Q: What is the target?

A: An FSD1-like protein from groupers (Epinephelini), possibly just one domain of it. The binder is a 120-residue nanobody, numbered sequentially along its chain.

Q: The target sequence is: MAGGRAGRERFAGESYTVLGDQEMTGGCHYWELRPLTDWKSFSVGVAYRASLGRFDQLGKSAGSWCLHASQWLQSSLAAKHNNRAKALDLPLPQRIGIYCNYDNGDLSFVDVGRLCLLHSFKTKFSQPLVPAFTVWCGGIVITTGLQVPSFMGNFLSTSRSLSNLTQ

The starting nanobody is: QVQLQESGGGLVQPGGSLRLSCAASGSIFSIDIMGWYRQDPGKGRELVALINIEGNTNYAGSVKGRFTISRDNAKNTVYLEMSSLKPEDTAVYYCNAVVFEDGGGFREFWGQGTQVTVSS

Folding the sequences together gives this model.
Amino acid sequence: MAGGRAGRERFAGESYTVLGDQEMTGGCHYWELRPLTDWKSFSVGVAYRASLGRFDQLGKSAGSWCLHASQWLQSSLAAKHNNRAKALDLPLPQRIGIYCNYDNGDLSFVDVGRLCLLHSFKTKFSQPLVPAFTVWCGGIVITTGLQVPSFMGNFLSTSRSLSNLTQ
Amino acid sequence: QVQLQESGGGLVQPGGSLRLSCAASGSIFSIDIMGWYRQDPGKGRELVALINIEGNTNYAGSVKGRFTISRDNAKNTVYLEMSSLKPEDTAVYYCNAVVFEDGGGFREFWGQGTQVTVSS
Repeated sequence: MAGGRAGRERFAGESYTVLGDQEMTGGCHYWELRPLTDWKSFSVGVAYRASLGRFDQLGKSAGSWCLHASQWLQSSLAAKHNNRAKALDLPLPQRIGIYCNYDNGDLSFVDVGRLCLLHSFKTKFSQPLVPAFTVWCGGIVITTGLQVPSFMGNFLSTSRSLSNLTQ
Repeated sequence: QVQLQESGGGLVQPGGSLRLSCAASGSIFSIDIMGWYRQDPGKGRELVALINIEGNTNYAGSVKGRFTISRDNAKNTVYLEMSSLKPEDTAVYYCNAVVFEDGGGFREFWGQGTQVTVSS
């Protein structure tokens, strides 16, 4: 049950950490990232377990999706998938809610402190997903095992499913 | 434990106004997000408005321009000023509070609800 170590032994250098051993194959999932002081970059997102290889980075393959934040040279925030990055003209978040509805293919990132959507991926998931992250310098706190908060419903405008939020 | 108490509901004619209040009490010093939800009988609970500790707001499209959420951080109280009320606004209105945990995650609290009825 020791989470977060499965993917590391497959890298020539560690570029991400997988959260736990469990795979998302259905339903709704929610977790949070909170950066600590002195970080320079982090990424948070999901990937197909089958797409995690020893040289993959989050957002590079067609089987991974992430939000990337950096304050190393200048502040930047980007959504990354399939080796493409979309710059987001938004302040760096201090607390990110990550929501995944496997069944509708919704992966959303919310700045929960500012009550705004950072980015939403809408796709079709077809393989088991794992949550994953990276951090360079400083630290981050990842919190799992959370219920979907009621306020997430406001940010899911393209797929409004009350049953997914009211379980 | 945070306890939420709503007040201000009642019966009003179409086009009228009401002001809901929700006071939080308990051992919590600050509440990060406060909000209002509403529920018609037999339906799910629907977001109406959210406000964070810094005053940022978010409204459901159906109430934007008619309802205003505000909060008094010193009193841990949230308000919903409702104007131009329509029969469709008839519902039980629930206060909601979210407290972020220092180590990550959150706790969520609900009030018992207050009835708003808009009818001629």

Where is the site?

A: It spans the target's strands (Tyr30, Glu32, Arg34, Arg95, Leu115), loops (Val112, Gly113, Leu146, Pro149) and a helical stretch (Ser150, Phe151, Asn154, Phe155). All structures and binding effects here are computed estimates, untested by experiment.

Q: How does predicted affinity change with G104Y+G105N?

A: It falls sharply. In the binder's CDR3, Gly104 only grazes the target, while Gly105's backbone hydrogen-bonds to target Glu32 and Arg95. The variant has no reliable pose. The loop may need glycine's small size or flexibility.

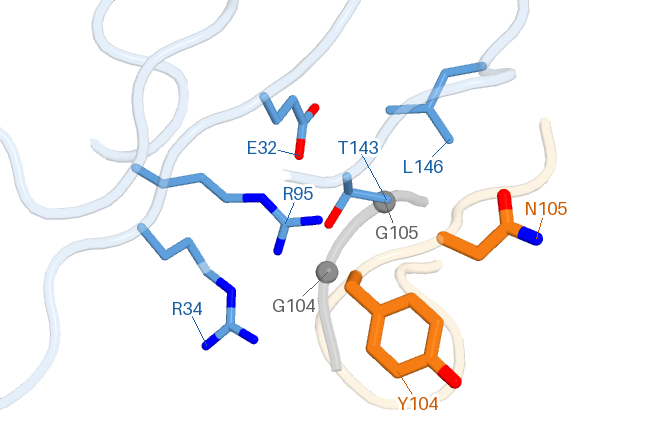
G104Y+G105N near target Glu32, Arg34 and Arg95, with old side chains gray, new ones orange and target residues blue. Each close-up shows one of several predicted models, with close polar atoms joined by dashes; the discussion ignores those that don't recur across predictions.

Q: Does E101R+E108P bind more tightly or more loosely than the starting design?

A: Far more loosely, by prediction. In CDR3, Glu101's backbone bonds to target Arg95, and Glu108 bonds to target Ser150. The variant finds no dependable placement. Arginine might repel Arg95, and proline cannot reproduce glutamate's hydrogen bonding.

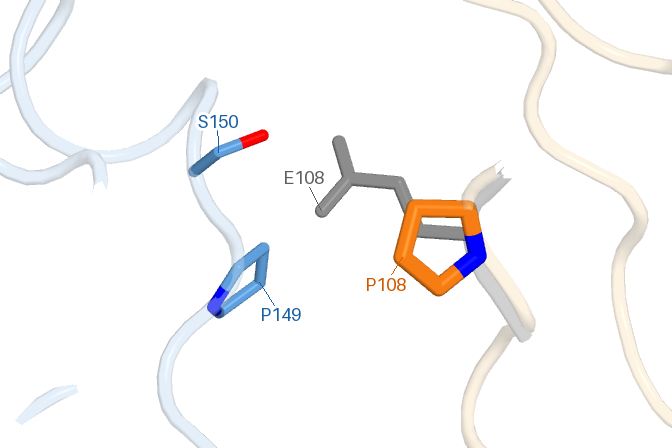
E108P beside target Pro149 and Ser150.

Q: Would one expect N58V+E108K to bind less well?

A: Yes, much weaker binding is expected, and the pose is uncertain. Valine removes the CDR2 side chain that hydrogen-bonds to target Asn154, while lysine reverses the charge facing target Ser150. Either could be responsible.

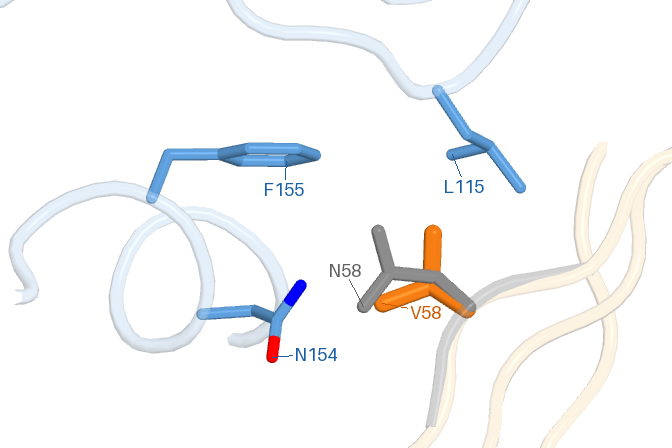
N58V, laid onto the earlier pose, near target Leu115, Asn154 and Phe155.

Q: Does I33L+D102Q retain, exceed or fall short of the starting design's binding?

A: It retains the predicted binding. In CDR1, leucine rests against target Leu115 and Phe151, as the similarly hydrophobic isoleucine does. In CDR3, Gln102 loses Asp102's backbone bond to target Arg34. Binder Phe100 gains contact with Phe151, while binder Asn52 stops packing against Leu115. The starting design stays.

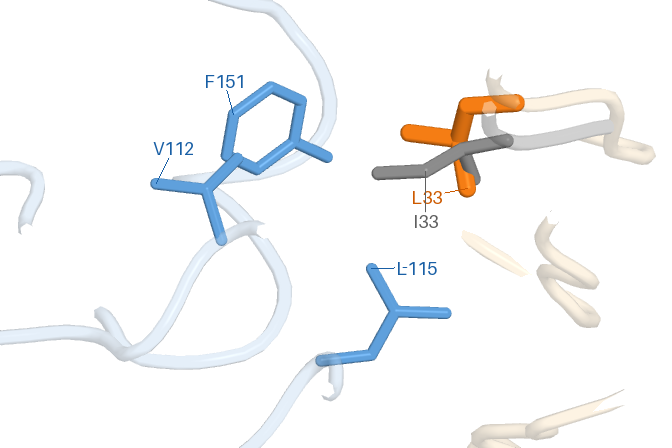
I33L near target Val112, Leu115 and Phe151.

Q: What happens to predicted affinity with F100L+G105W?

A: It drops steeply, and no convincing pose emerges. Leucine replaces the CDR3 ring lying against target Arg95 and Val112. Tryptophan adds bulk where Gly105's backbone approaches target Glu32, plausibly crowding it.

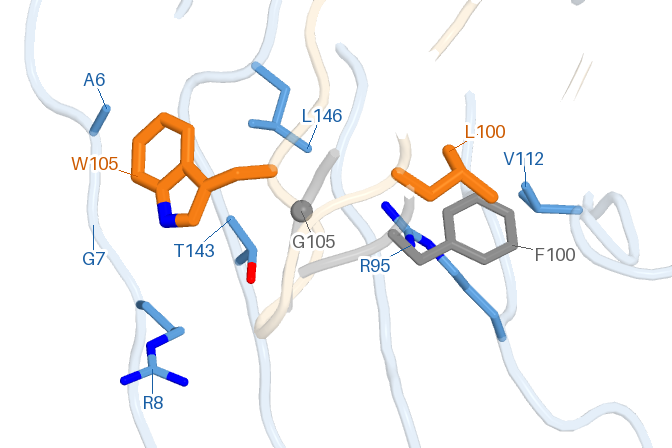
F100L+G105W near target Arg8, Arg95, Val112 and Leu146.

Q: Is N52G+D102T a tighter or looser binder?

A: Tighter, by prediction, so it becomes the best design so far. In CDR2, Asn52 bonds to target Gly113's backbone and leans on Leu115, whereas glycine merely brushes Leu115. Thr102 keeps the backbone bond to target Arg34, and binder Asn58 now packs against target Asn154. Removing a side chain may let CDR2 settle, though the contacts don't clearly explain the gain.

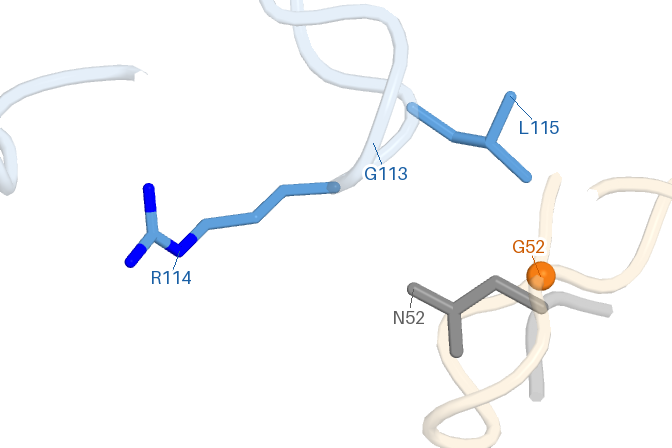
N52G beside target Gly113, Arg114 and Leu115.

Q: Should I33F+N58T bind less well than that design?

A: Yes, it is expected to be far weaker. Phe33 touches target Gly113 and Leu115 but loses Phe151, as does binder Val98. Thr58 gives up Asn58's hydrogen bonds to target Asn154 and the Leu115 backbone. Binder Gly105 regains a bond to target Arg95, but the ring may be too bulky and threonine too short.

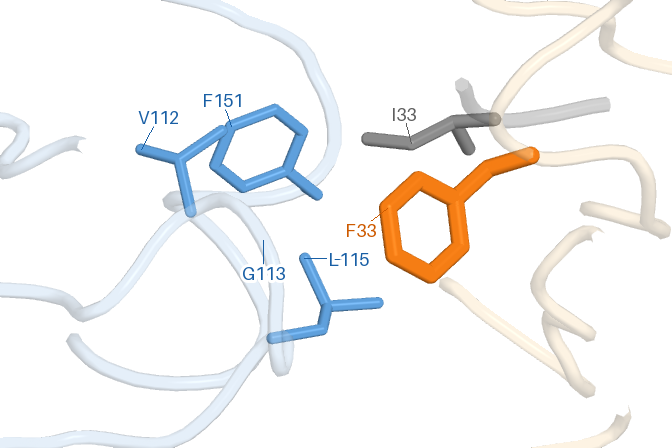
I33F near target Gly113, Leu115 and Phe151.

Q: Does L50G+G105F match, beat or trail the best design so far?

A: It trails badly in predicted binding, with no trustworthy pose. Glycine strips away the CDR2 leucine covering target Leu115 and Phe151. Phenylalanine puts a ring where Gly105 bonds to target Glu32. Lost hydrophobic packing and crowding are both plausible.

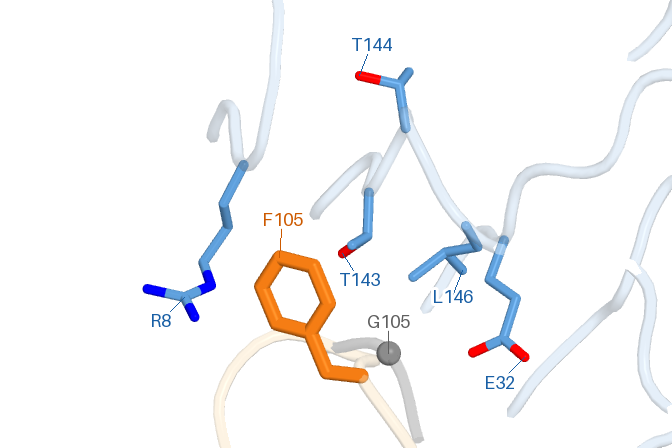
G105F near target Arg8, Glu32, Thr143 and Leu146.

Q: How does G52S+E108H affect predicted affinity?

A: It falls a long way, and the binder's placement is unclear. Serine adds a small side chain beside target Leu115. Histidine replaces the glutamate bonded to target Ser150, and may lack the charge or geometry for that role.

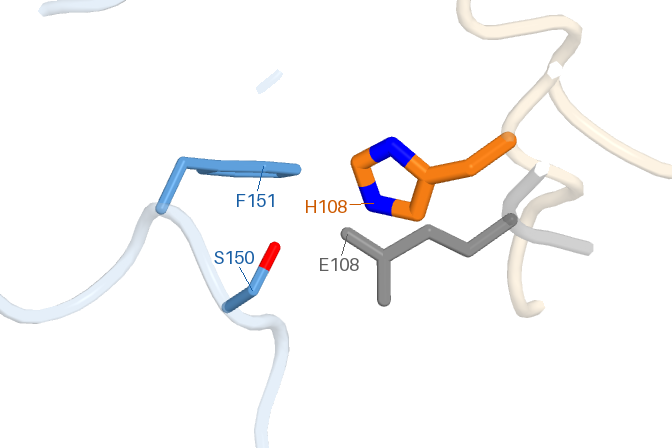
E108H beside target Ser150 and Phe151.

Q: Does G52S+T102D bind more tightly or more loosely?

A: Neither; it is predicted to bind about as well, so Gly52 and Thr102 stay. Ser52 packs against target Leu115, which glycine only skims, and Asp102 preserves the backbone bond to target Arg34. Serine's acceptance here points to His108 as the previous design's problem. With aspartate restored, the result also suggests that shrinking residue 52 drives the earlier gain.

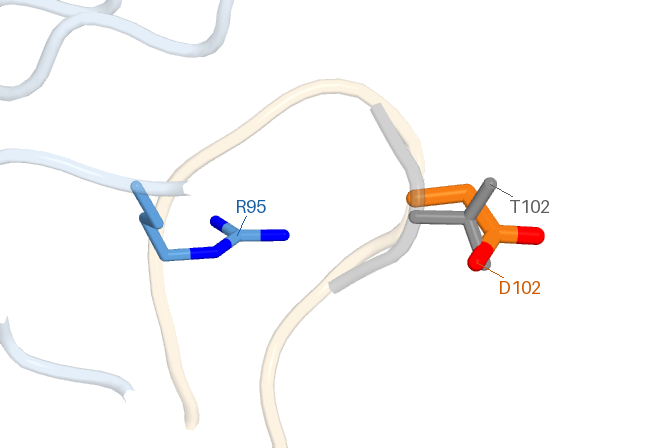
T102D near target Arg95.

Q: Is F106L+E108H expected to bind less well?

A: Yes, much weaker binding is predicted, without a settled pose. In CDR3, Phe106 nestles against target Tyr30, Leu146 and Pro149, a patch leucine may fill less well. But the bond-forming Glu108 again becomes histidine, so leucine's own cost is unknown.

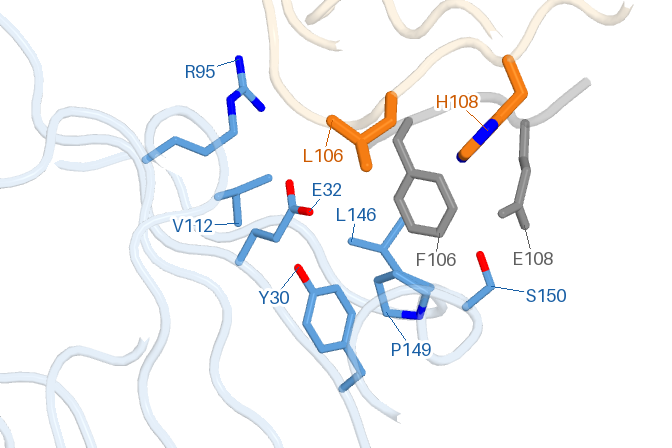
F106L+E108H near target Tyr30, Leu146, Pro149 and Ser150.

Q: Does L50F+F100A retain, exceed or fall short of the best design so far?

A: It falls far short in the predictions, and its pose is unreliable. Phenylalanine may overfill Leu50's space against target Leu115 and Phe151, while alanine removes the ring covering target Arg95 and Val112.

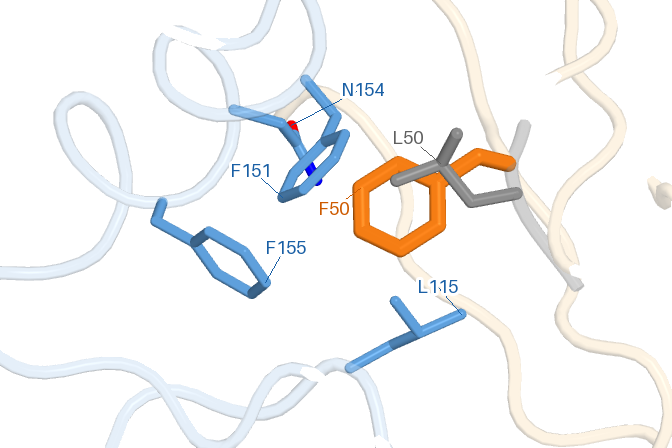
L50F near target Leu115, Phe151, Asn154 and Phe155.

Q: What change in predicted affinity follows F100W+E101D?

A: It holds steady, and neither mutation is kept. Trp100 maintains phenylalanine's packing on target Arg95 and Val112, reaches Phe151, and both touches and hydrogen-bonds to Glu32. Asp101 loses Glu101's backbone bond to Arg95. Binder Thr102 and Gly105 lose theirs too, and binder Asn58 stops packing against target Asn154. The larger ring's gains may offset those losses.

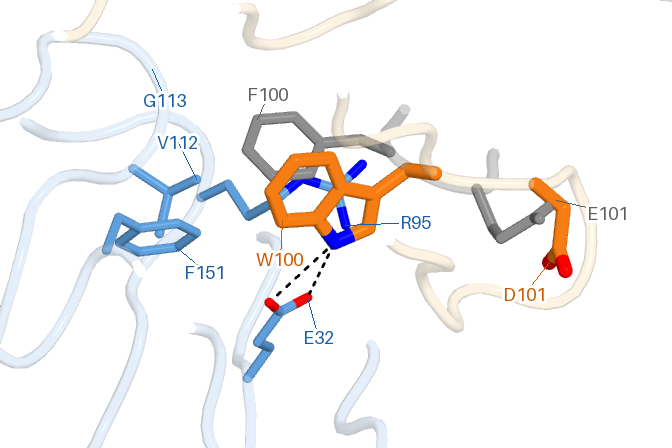
F100W+E101D near target Glu32, Arg95, Val112 and Phe151.

Q: Is G105I+F106Y tighter or looser?

A: Much looser, as modelled. Ile105 loses the bond to target Glu32 and only grazes target Gly4. Tyr106 keeps target Pro149 and bonds to Gln147's backbone, but leaves Tyr30 and Leu146. Binder Glu101 and Thr102 lose their backbone bonds, and binder Asn58 its packing, suggesting that CDR3 is displaced.

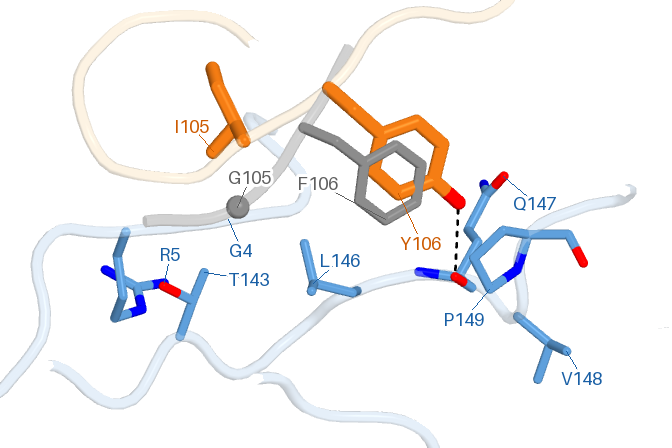
G105I+F106Y near target Gly4, Leu146, Gln147 and Pro149.

Q: Should G105T+E108I bind less well?

A: Yes, far weaker binding is expected, with no credible pose. Threonine adds a branched side chain where Gly105 meets target Glu32, and isoleucine has no polar group to replace Glu108's bond to target Ser150.

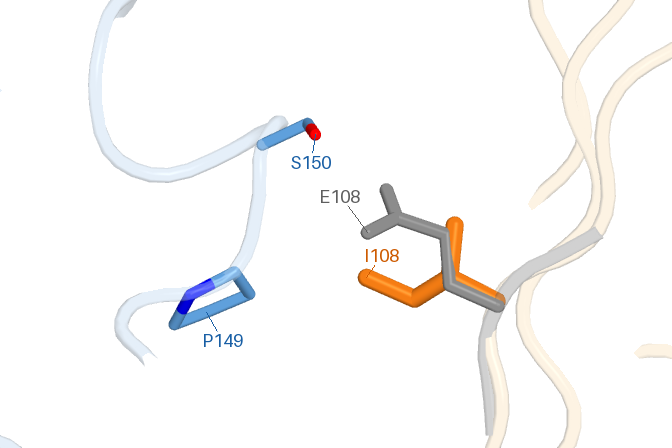
E108I, laid onto the earlier pose, beside target Pro149 and Ser150.

Q: Does N58H+V98T match, beat or trail the best design so far?

A: It beats it in predicted binding, and both mutations are kept. His58 preserves asparagine's hydrogen bonds to target Asn154 and the Leu115 backbone, while extending its packing from Asn154 to Leu115 and Phe155. In CDR3, Thr98 touches target Phe151 as the similarly shaped valine does, and binder Phe100 now reaches it too. A ring that both bonds and packs plausibly helps, though neither mutation appears alone.

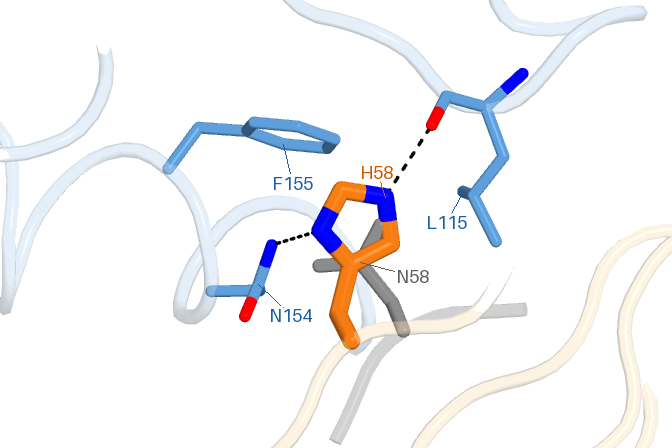
N58H beside target Leu115, Asn154 and Phe155.

Q: Which design is best overall?

A: The one carrying N52G+N58H+V98T+D102T, predicted to bind far better than the start, with a confidently modelled interface.

Its sequence is: QVQLQESGGGLVQPGGSLRLSCAASGSIFSIDIMGWYRQDPGKGRELVALIGIEGNTHYAGSVKGRFTISRDNAKNTVYLEMSSLKPEDTAVYYCNATVFETGGGFREFWGQGTQVTVSS

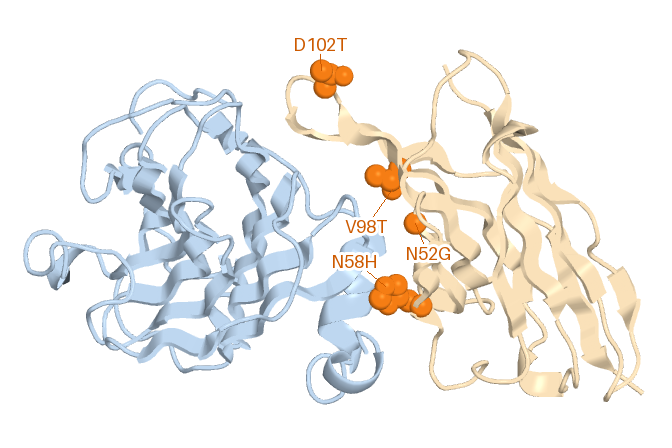
The final complex, with the target pale blue, the binder pale orange and side chains differing from the start as orange spheres.

Q: What does this target want from a binder?

A: The predictions favor covering target Leu115 and Phe151 with medium aliphatic side chains: isoleucine or leucine at binder position 33, and leucine at 50. Nearby, they favor a small residue at 52, valine or threonine at 98, and histidine at 58 to bond and pack around target Asn154. Binder framework residues Tyr37, Leu47 and Trp110 support the contact with the target's helical stretch.

In CDR3, they favor an aromatic at 100 against target Arg95 and Val112, Phe106 against target Tyr30, Leu146 and Pro149, and Glu108 bonded to target Ser150. Gly105 appears to let the backbone approach target Glu32, while position 102 is more forgiving.

Above all, they argue against replacing Gly105 or Glu108, since every such design has much weaker predicted binding. The same holds for resizing Leu50, shrinking Phe100, or putting valine or threonine at 58. All these mutations come in pairs, so individual blame remains an inference.